# Antibody Fv mutants against a DUF3459 domain-containing protein

The target was a DUF3459 domain-containing protein from Lactobacillus delbrueckii.

Target sequence: KSTRCYGKCSIYSCNWRIYYFYKKLIALRHQERILTDGSFELLDTADAVMAYHRENAEDKWLVVCNLTGEEQEVFLPDKVKEVLLANGPVPEDLSAAVLPAYVAFLCRVKK

Starting Fv, numbered sequentially along each chain: VH: EVQLLESGGGLVQPGGSLRLSCAASGFPFQLYKTSWVRQAPGKGLELVSDIDTYGDDVATYYSDSVKDRFTISRDDSKNTLYLQMNSLRAEDTAVYYCTVEQNGYISYWGQGTLVTVSS VL: DIQLTQSPSSLSASVGDRVTITCRASQSIDYDYGSYLHWYQQKPGKAPKLLIYRASNLKSGVPSRFSGSGSGTDFTLTISSLQPEDFATYYCQHYDDGPTTFGGGTKVEIK

Predicted structure:
Amino acid sequence: KSTRCYGKCSIYSCNWRIYYFYKKLIALRHQERILTDGSFELLDTADAVMAYHRENAEDKWLVVCNLTGEEQEVFLPDKVKEVLLANGPVPEDLSAAVLPAYVAFLCRVKK
Amino acid sequence: EVQLLESGGGLVQPGGSLRLSCAASGFPFQLYKTSWVRQAPGKGLELVSDIDTYGDDVATYYSDSVKDRFTISRDDSKNTLYLQMNSLRAEDTAVYYCTVEQNGYISYWGQGTLVTVSS
Amino acid sequence: DIQLTQSPSSLSASVGDRVTITCRASQSIDYDYGSYLHWYQQKPGKAPKLLIYRASNLKSGVPSRFSGSGSGTDFTLTISSLQPEDFATYYCQHYDDGPTTFGGGTKVEIK
């Protein structure tokens, strides 16, 4: 049974959000060409946040991960079109967003 | 477009069995937690069972009212969710909905399939 | 498991009335990035549909007369000016890492 990440949650238990996200992302990668053949761009963010784009002629996808047990601010110009995968709530406005601990998501964005 | 199409409901005697299916299309089925939610005539919504897969791992849940009698499963290669219902009882009479969770809430509901358990 | 108690179980109101429905959780359902409390509308013979997610966020396409509020254990769905098409049963729902739970429902009848 899962638990909340605040309070008595161990850092290994709270990392479940990241593990869950990447297990799902790996499965999607086997079925979605943009994740295997699309171009890759690592975005310039703080070390605590990993963010990157995958892009082909039709689509542009964004992955964002807060790798820490603390809230992290993120400032990205992307406009979200559709959330495809998330282990928690996704900020509606990425230009000045706060990511809760260990939150990760994959979304389609405007090219 | 997203479609969830349930089948397999019908009239069955107490103690009998039924297998429900839910064919899904229009979204990456393997990414999302899926569930069976039922509603007895004139009553509220009740989670029956859910299943989520992530890599080689599978997590299932069963409500106490159906535990050991119902088995949830899914076949990601066929985009199909299943519910095997054994030892059916009158109180299992309900409309059974196939559901898909996205972003922490149920985003899609099927139209439901009626199961009637009566002698 | 989190238990959700809705009140009232039913109500009758006139077109144009302000209607308020409450949902009380057995323990706090606030997490690091919001409250995991959602509201659904179900019309007779139809599957439920999502109105409000994470307490206060209006689902796209839902009329603005619907709103949600609350935090902790106490949550409210409000219809600011009841319309004839709002005759329905309304359910609150909670999901976290555990099983989904529903409130008992509130039937709204229009006089």

All structures and binding effects described here were inferred by computation, and none was observed experimentally.

## 1. Heavy-chain G55Y

Heavy-chain G55Y likely made the Fv a looser binder than the incumbent, the starting design. The glycine, in CDR-H2, had only grazed target K23. With tyrosine there, the complex could not be modelled reliably, so no contacts explained the setback, and the mutation was set aside.

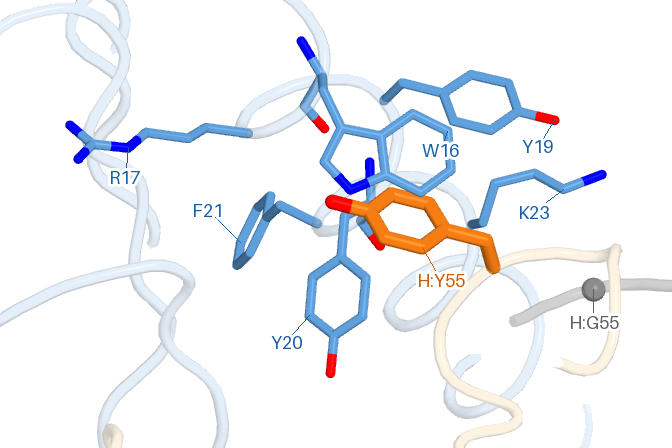
Heavy-chain G55Y overlaid on the earlier design's pose near target Y19, Y20 and K23, with the old side chain gray, the new one orange and target residues blue. In every panel, a dashed line is a polar contact in that particular model; some don't hold up in repeat predictions, and the text doesn't count them.

## 2. Light-chain R54K

For the light-chain R54K mutant, predicted binding was worse. The CDR-L2 arginine had rested against target P89. Lysine kept the charge but lacked the flat guanidinium group, which may have suited the proline ring. No dependable pose emerged to check that idea, and arginine stayed.

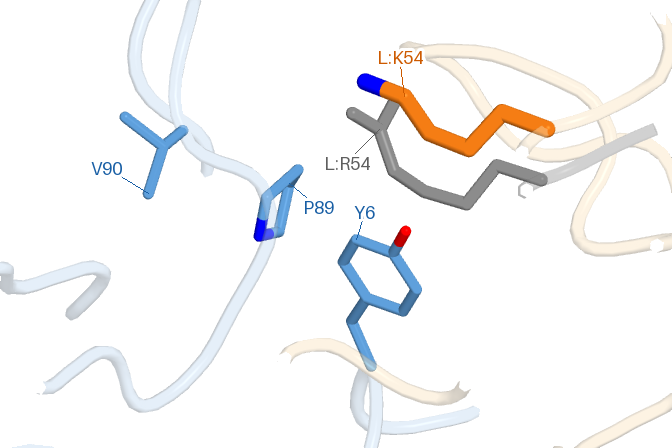
Light-chain R54K with target Y6, P89 and V90.

## 3. Heavy-chain Q30V

Heavy-chain Q30V greatly enhanced predicted binding. The CDR-H1 glutamine had hydrogen-bonded to target Q31 and, through its backbone, to target K24. Valine gave up those bonds and nestled against A27, L28 and Q31 on the target helix. The Fv shifted, bringing heavy-chain P28 and L31 against target L84.

A compact, nonpolar side chain probably suited the patch around target A27 and L28 better than a flexible amide did. This mutant became the incumbent.

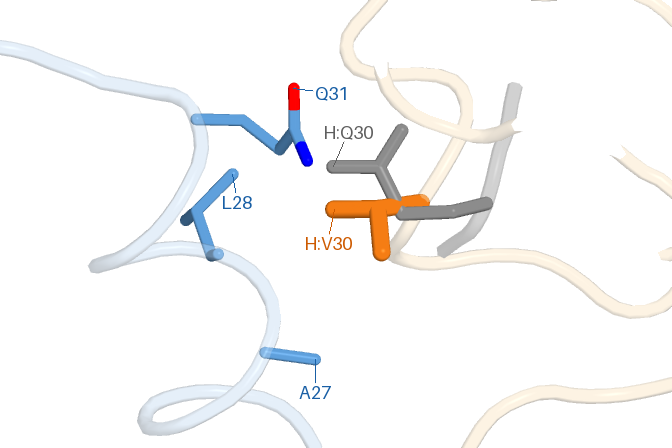
Heavy-chain Q30V with target A27, L28 and Q31.

## 4. Heavy-chain Y32S

The heavy-chain Y32S mutant was predicted to bind more weakly. The CDR-H1 tyrosine had leaned on target L84 and hydrogen-bonded to its backbone, whereas serine only brushed target K24. The pose moved, and heavy-chain L31 lost its backbone hydrogen bond to K24. Serine offered a hydroxyl but apparently lacked the reach and surface to engage the target strand. Tyrosine was kept.

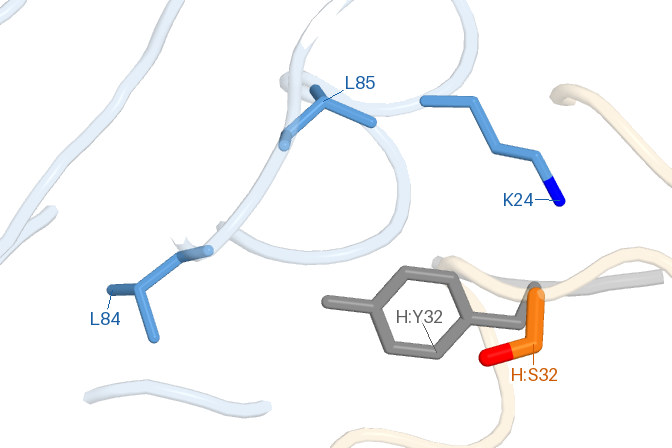
Heavy-chain Y32S with target K24, L84 and L85.

## 5. Light-chain G98L

Light-chain G98L likely left binding neither tighter nor looser. The CDR-L3 glycine had made no lasting contact, and leucine only skimmed target R4 and K8, charged residues with little to offer a hydrophobic group. Heavy-chain P28 also came away from target L84. The incumbent stood.

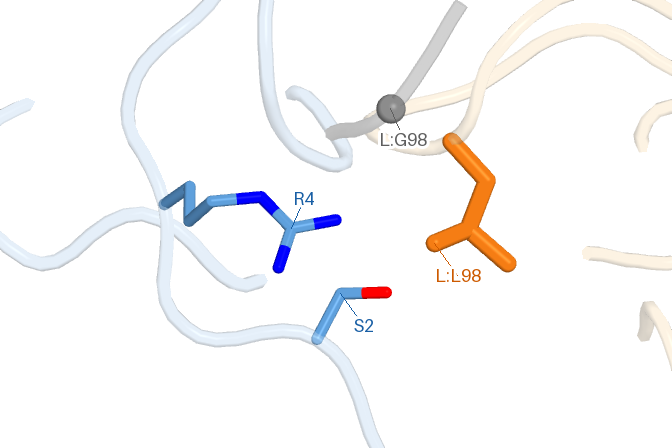
Light-chain G98L with target S2 and R4.

## 6. Heavy-chain L31S

For heavy-chain L31S, the modelled interface bound worse. The CDR-H1 leucine had bridged the target's helix and strand, touching K24, L28, L84 and L85, with a backbone hydrogen bond to K24. Serine kept the L85 contact and hydrogen-bonded to the L84 backbone.

In the shifted pose, heavy-chain Q102 reached target L85, but heavy-chain Y32 lost its hold on L84. The new polar bond seemed a poor trade for leucine's fit in a hydrophobic cluster, and the mutation was dropped.

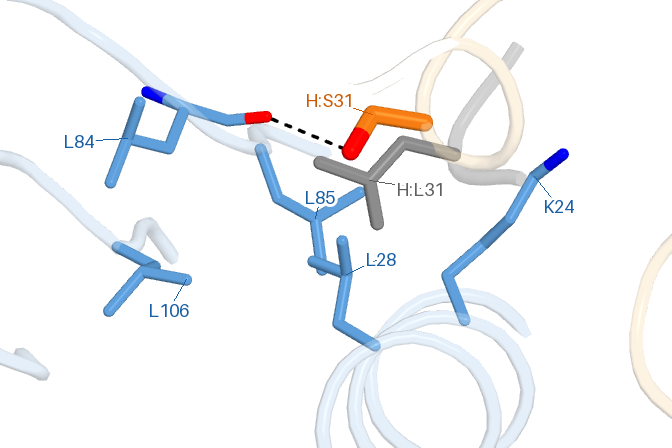
Heavy-chain L31S with target K24, L28, L84 and L85.

## 7. Light-chain Y36L

Light-chain Y36L roughly preserved predicted binding. Neither side chain at this CDR-L1 position engaged the target consistently, which probably explained the tolerance. The Fv moved, separating heavy-chain P28 from target L84 and light-chain Y33 from target P100 at no evident cost. The incumbent was unchanged.

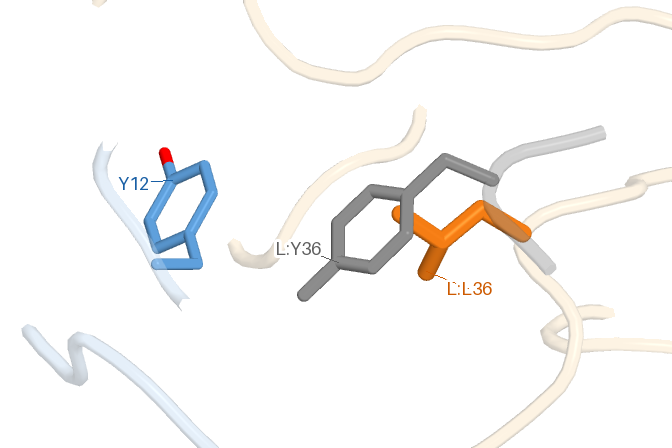
Light-chain Y36L with target Y12.

## 8. Heavy-chain L31F / light-chain Y95F

All told, the heavy-chain L31F / light-chain Y95F mutant was predicted to bind far more weakly, and it had no trustworthy pose. Heavy-chain L31 had sat among target K24, L28, L84 and L85, while light-chain Y95, in CDR-L3, had lacked a stable target contact. Crowding by the new heavy-chain ring was plausible, but the mutations were not separated, so neither could take the blame alone. Both were discarded.

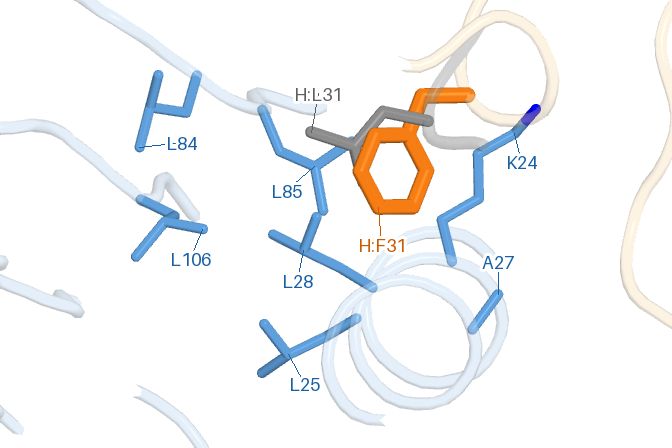
Heavy-chain L31F with target K24, L28, L84 and L85.

## 9. Heavy-chain P28F

Heavy-chain P28F likely made a tighter binder than the incumbent. The CDR-H1 proline had touched only target L84. Phenylalanine kept that contact and extended to target L28, E32, W61 and R108. Its ring probably filled space that proline could not, between hydrophobic residues and the long side chains of charged ones.

As the pose adjusted, light-chain Y33 gained a hydrogen bond to target R17 and light-chain D97 met target S2, while heavy-chain Y54 left target K24. P28F joined Q30V in the incumbent.

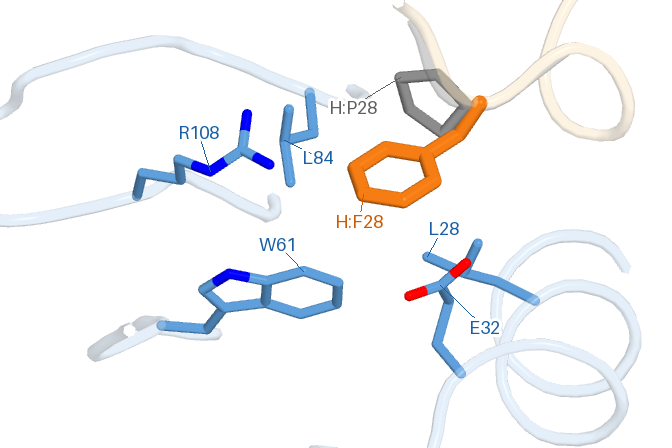
Heavy-chain P28F with target L28, E32, W61, L84 and R108.

## 10. Heavy-chain G55Y/D57E

For the heavy-chain G55Y/D57E mutant, computed binding was better. In CDR-H2, where glycine had scarcely reached target K23, tyrosine lay along the helix against K23, I26, A27 and H30. E57 maintained the salt bridge that D57 had been making with K23, and heavy-chain D56 formed another.

The Fv shifted. Heavy-chain Y54 regained target K24 but left W16, heavy-chain D52 lost its hydrogen bond to target Y20, and light-chain D97 left target S2.

G55Y alone had weakened predicted binding in the starting design. The longer glutamate, the pose reached after Q30V and P28F, or both might have let the ring fit here. Neither mutation could be credited separately, and both entered the incumbent.

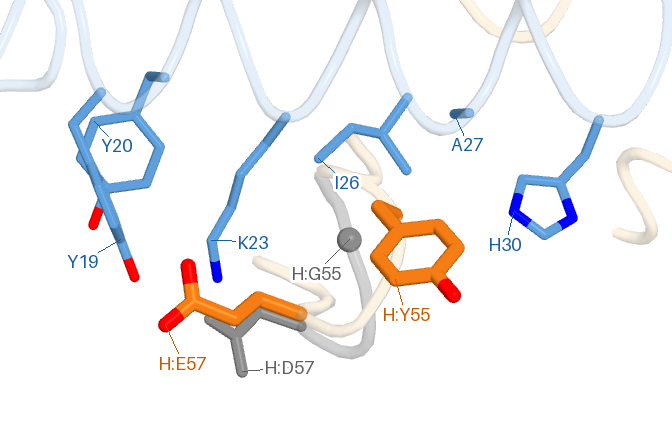
Heavy-chain G55Y/D57E with target K23, I26, A27 and H30.

## 11. Heavy-chain G104F

Heavy-chain G104F left predicted binding about where it was. The CDR-H3 glycine had had no regular partner, whereas phenylalanine settled against target Y12, N87 and G88 in a shifted pose. The contacts did not explain why this extra surface brought no benefit. Glycine was retained.

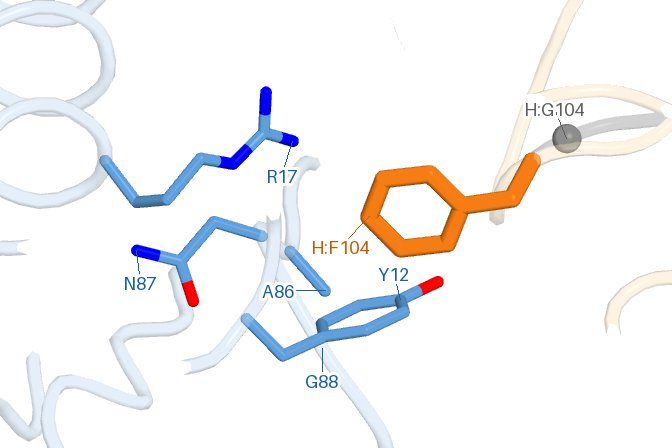
Heavy-chain G104F with target Y12, N87 and G88.

## 12. Light-chain D32E

Overall, the light-chain D32E mutant was expected to bind no differently. The CDR-L1 aspartate had made glancing contact with target C5 and Y6, and glutamate was similarly tentative near Y12, S13, R17 and P100. With the pose displaced, light-chain Y31 met target S10, while light-chain Y33 lost packing against target R17 and G88. The longer acid found no firm salt bridge and was not adopted.

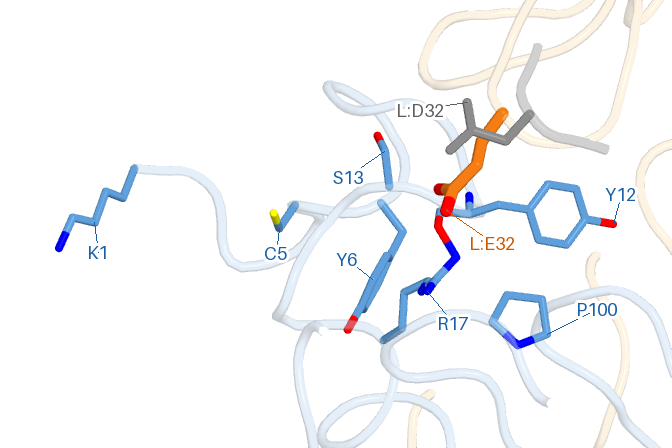
Light-chain D32E with target C5, Y6, Y12, S13, R17 and P100.

## 13. Heavy-chain V30F

Heavy-chain V30F likely made a much looser binder. Phenylalanine touched the same target residues as valine, A27, L28 and Q31, but lacked the backbone hydrogen bond to K24 that this CDR-H1 position had recovered in the incumbent. Heavy-chain L31 lost target L84, and heavy-chain framework residue D76 lost its backbone hydrogen bond to target Q31.

Light-chain R54 gained contact with target P89, apparently to little avail. The ring was probably too bulky to let the loop sit close to the helix, and valine stayed.

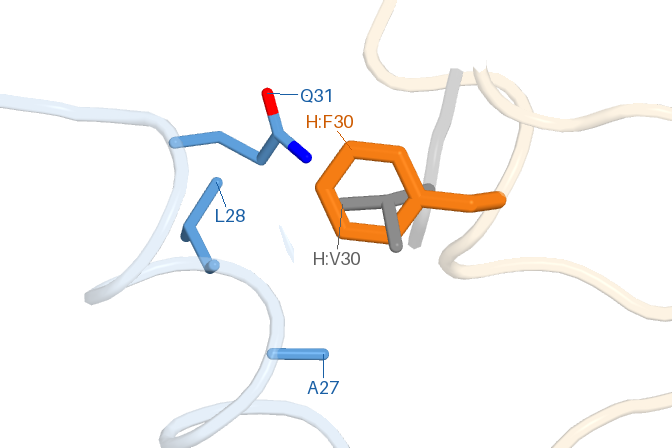
Heavy-chain V30F with target A27, L28 and Q31.

## 14. Light-chain Y31D/D97Y

For light-chain Y31D/D97Y, the modelled interface bound about as well as before. In CDR-L1, Y31 had had no persistent contact, and aspartate only brushed target R17. In CDR-L3, tyrosine skimmed target Y6, G7 and K8, much as aspartate had skimmed K8 and C9. The pose changed, and light-chain Y33 lost its hydrogen bond to R17. Both positions seemed peripheral, and neither mutation was kept.

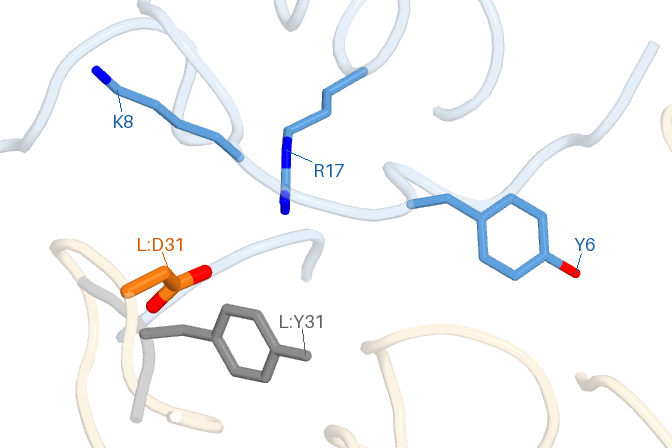
Light-chain Y31D with target Y6, K8 and R17.

## 15. Heavy-chain Y54E

Heavy-chain Y54E diminished predicted binding. The CDR-H2 tyrosine had covered target Y20, K23 and K24. Glutamate still touched Y20 and formed a salt bridge with K23, but lost K24. The shift pulled heavy-chain Y55 off target A27, although heavy-chain D52 regained its hydrogen bond to Y20 and light-chain D32 reached target C9.

Target K23 already had acidic partners in heavy-chain D56 and E57, so another was probably worth less than the aromatic surface it replaced. The incumbent held.

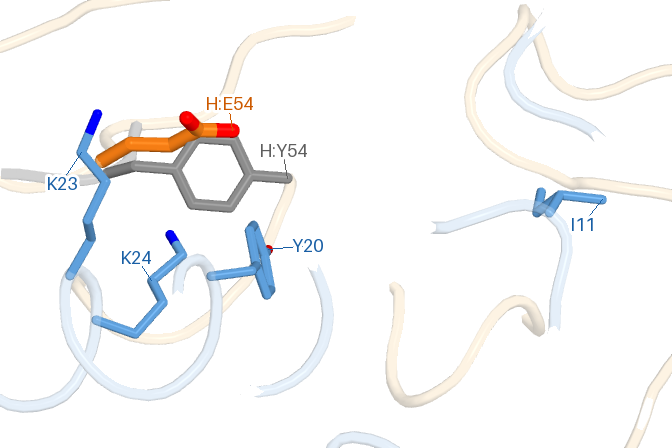
Heavy-chain Y54E with target Y20, K23 and K24.

## 16. Heavy-chain L31I/Y55F

Taken together, heavy-chain L31I/Y55F was predicted to bind more weakly. In CDR-H1, isoleucine kept leucine's contacts except target L84. In CDR-H2, phenylalanine kept target I26, A27 and H30 but lost K23. Backbone hydrogen bonds from heavy-chain V30 to target K24 and heavy-chain D76 to target Q31 also disappeared. The altered branching, the missing hydroxyl or both could have disturbed the fit, and the pair was rejected.

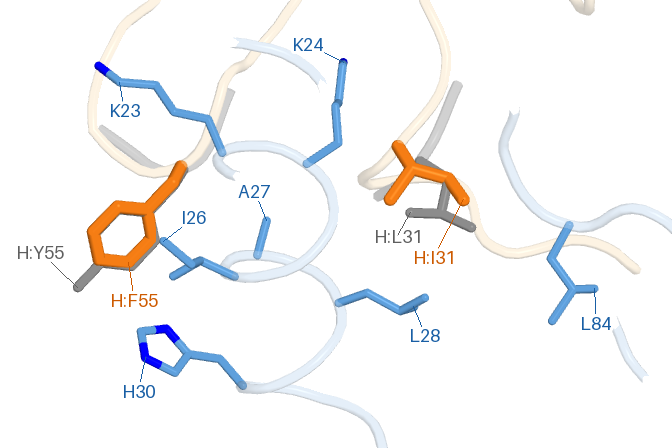
Heavy-chain L31I/Y55F with target K23, K24, I26, A27, L28, H30 and L84.

## 17. Light-chain D97S

Light-chain D97S likely made the Fv neither tighter nor looser. The CDR-L3 aspartate had lightly touched target K8 and C9, while serine hydrogen-bonded to the backbone of target R4 and C5. Such bonds near the target's N-terminus may have done little more than replace bonds to water. The mutation was not carried forward.

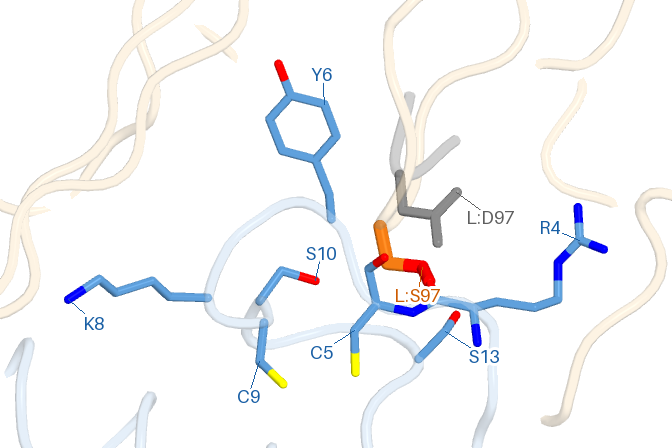
Light-chain D97S with target R4, C5, K8 and C9.

## The final design and the target's preferences

The best design was mutant 10, carrying heavy-chain P28F/Q30V/G55Y/D57E with an unchanged light chain. It was predicted to bind far better than the starting Fv, and its interface was modelled with confidence.

Final Fv: VH: EVQLLESGGGLVQPGGSLRLSCAASGFFFVLYKTSWVRQAPGKGLELVSDIDTYYDEVATYYSDSVKDRFTISRDDSKNTLYLQMNSLRAEDTAVYYCTVEQNGYISYWGQGTLVTVSS VL: DIQLTQSPSSLSASVGDRVTITCRASQSIDYDYGSYLHWYQQKPGKAPKLLIYRASNLKSGVPSRFSGSGSGTDFTLTISSLQPEDFATYYCQHYDDGPTTFGGGTKVEIK

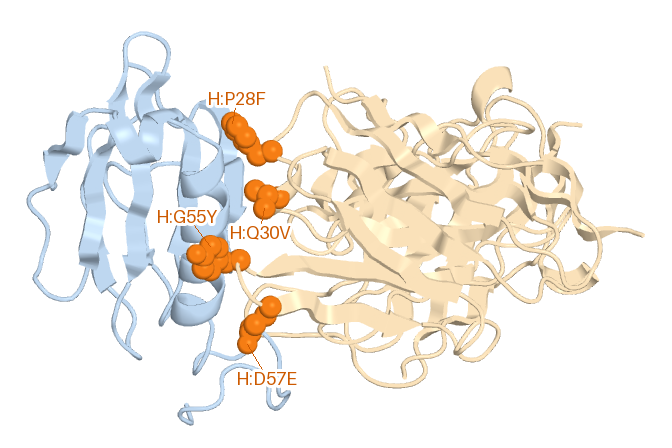
The whole final complex, with the target pale blue, the Fv pale orange and side chains that differ from the start as orange spheres.

The predictions favored a close hydrophobic fit between CDR-H1 and the target surface around L28, L84 and L85. That meant an aromatic ring at heavy-chain 28 reaching target W61, a compact valine at 30, leucine at 31, and tyrosine at 32 to hydrogen-bond to the target L84 backbone. Phenylalanine at 30 and serine at 31 or 32 were disfavored. Phenylalanine and isoleucine at 31 appeared only in double mutants, both predicted to be weaker.

In CDR-H2, the models favored tyrosines at heavy-chain 54 and 55 along the target helix, with heavy-chain D52 pairing with target K24, and D56 and E57 with target K23. Y55 was successful only alongside E57 and the CDR-H1 mutations, and trading the ring at 54 for another acid was unfavorable. Backbone hydrogen bonds to target K24 and Q31 also appeared worth protecting, since several of the weaker predicted binders lost them.

On the light chain, Y33 supplied the final design's main contact, lying between target R17 and the loop residues G88, P89, P100 and V103, though it was never mutated. Arginine was preferred to lysine at light-chain 54 in the starting design. The other CDR-L1, CDR-L3 and CDR-H3 changes offered no predicted gain, so the models favored refining the heavy-chain fit around the target helix over adding contacts at the edges.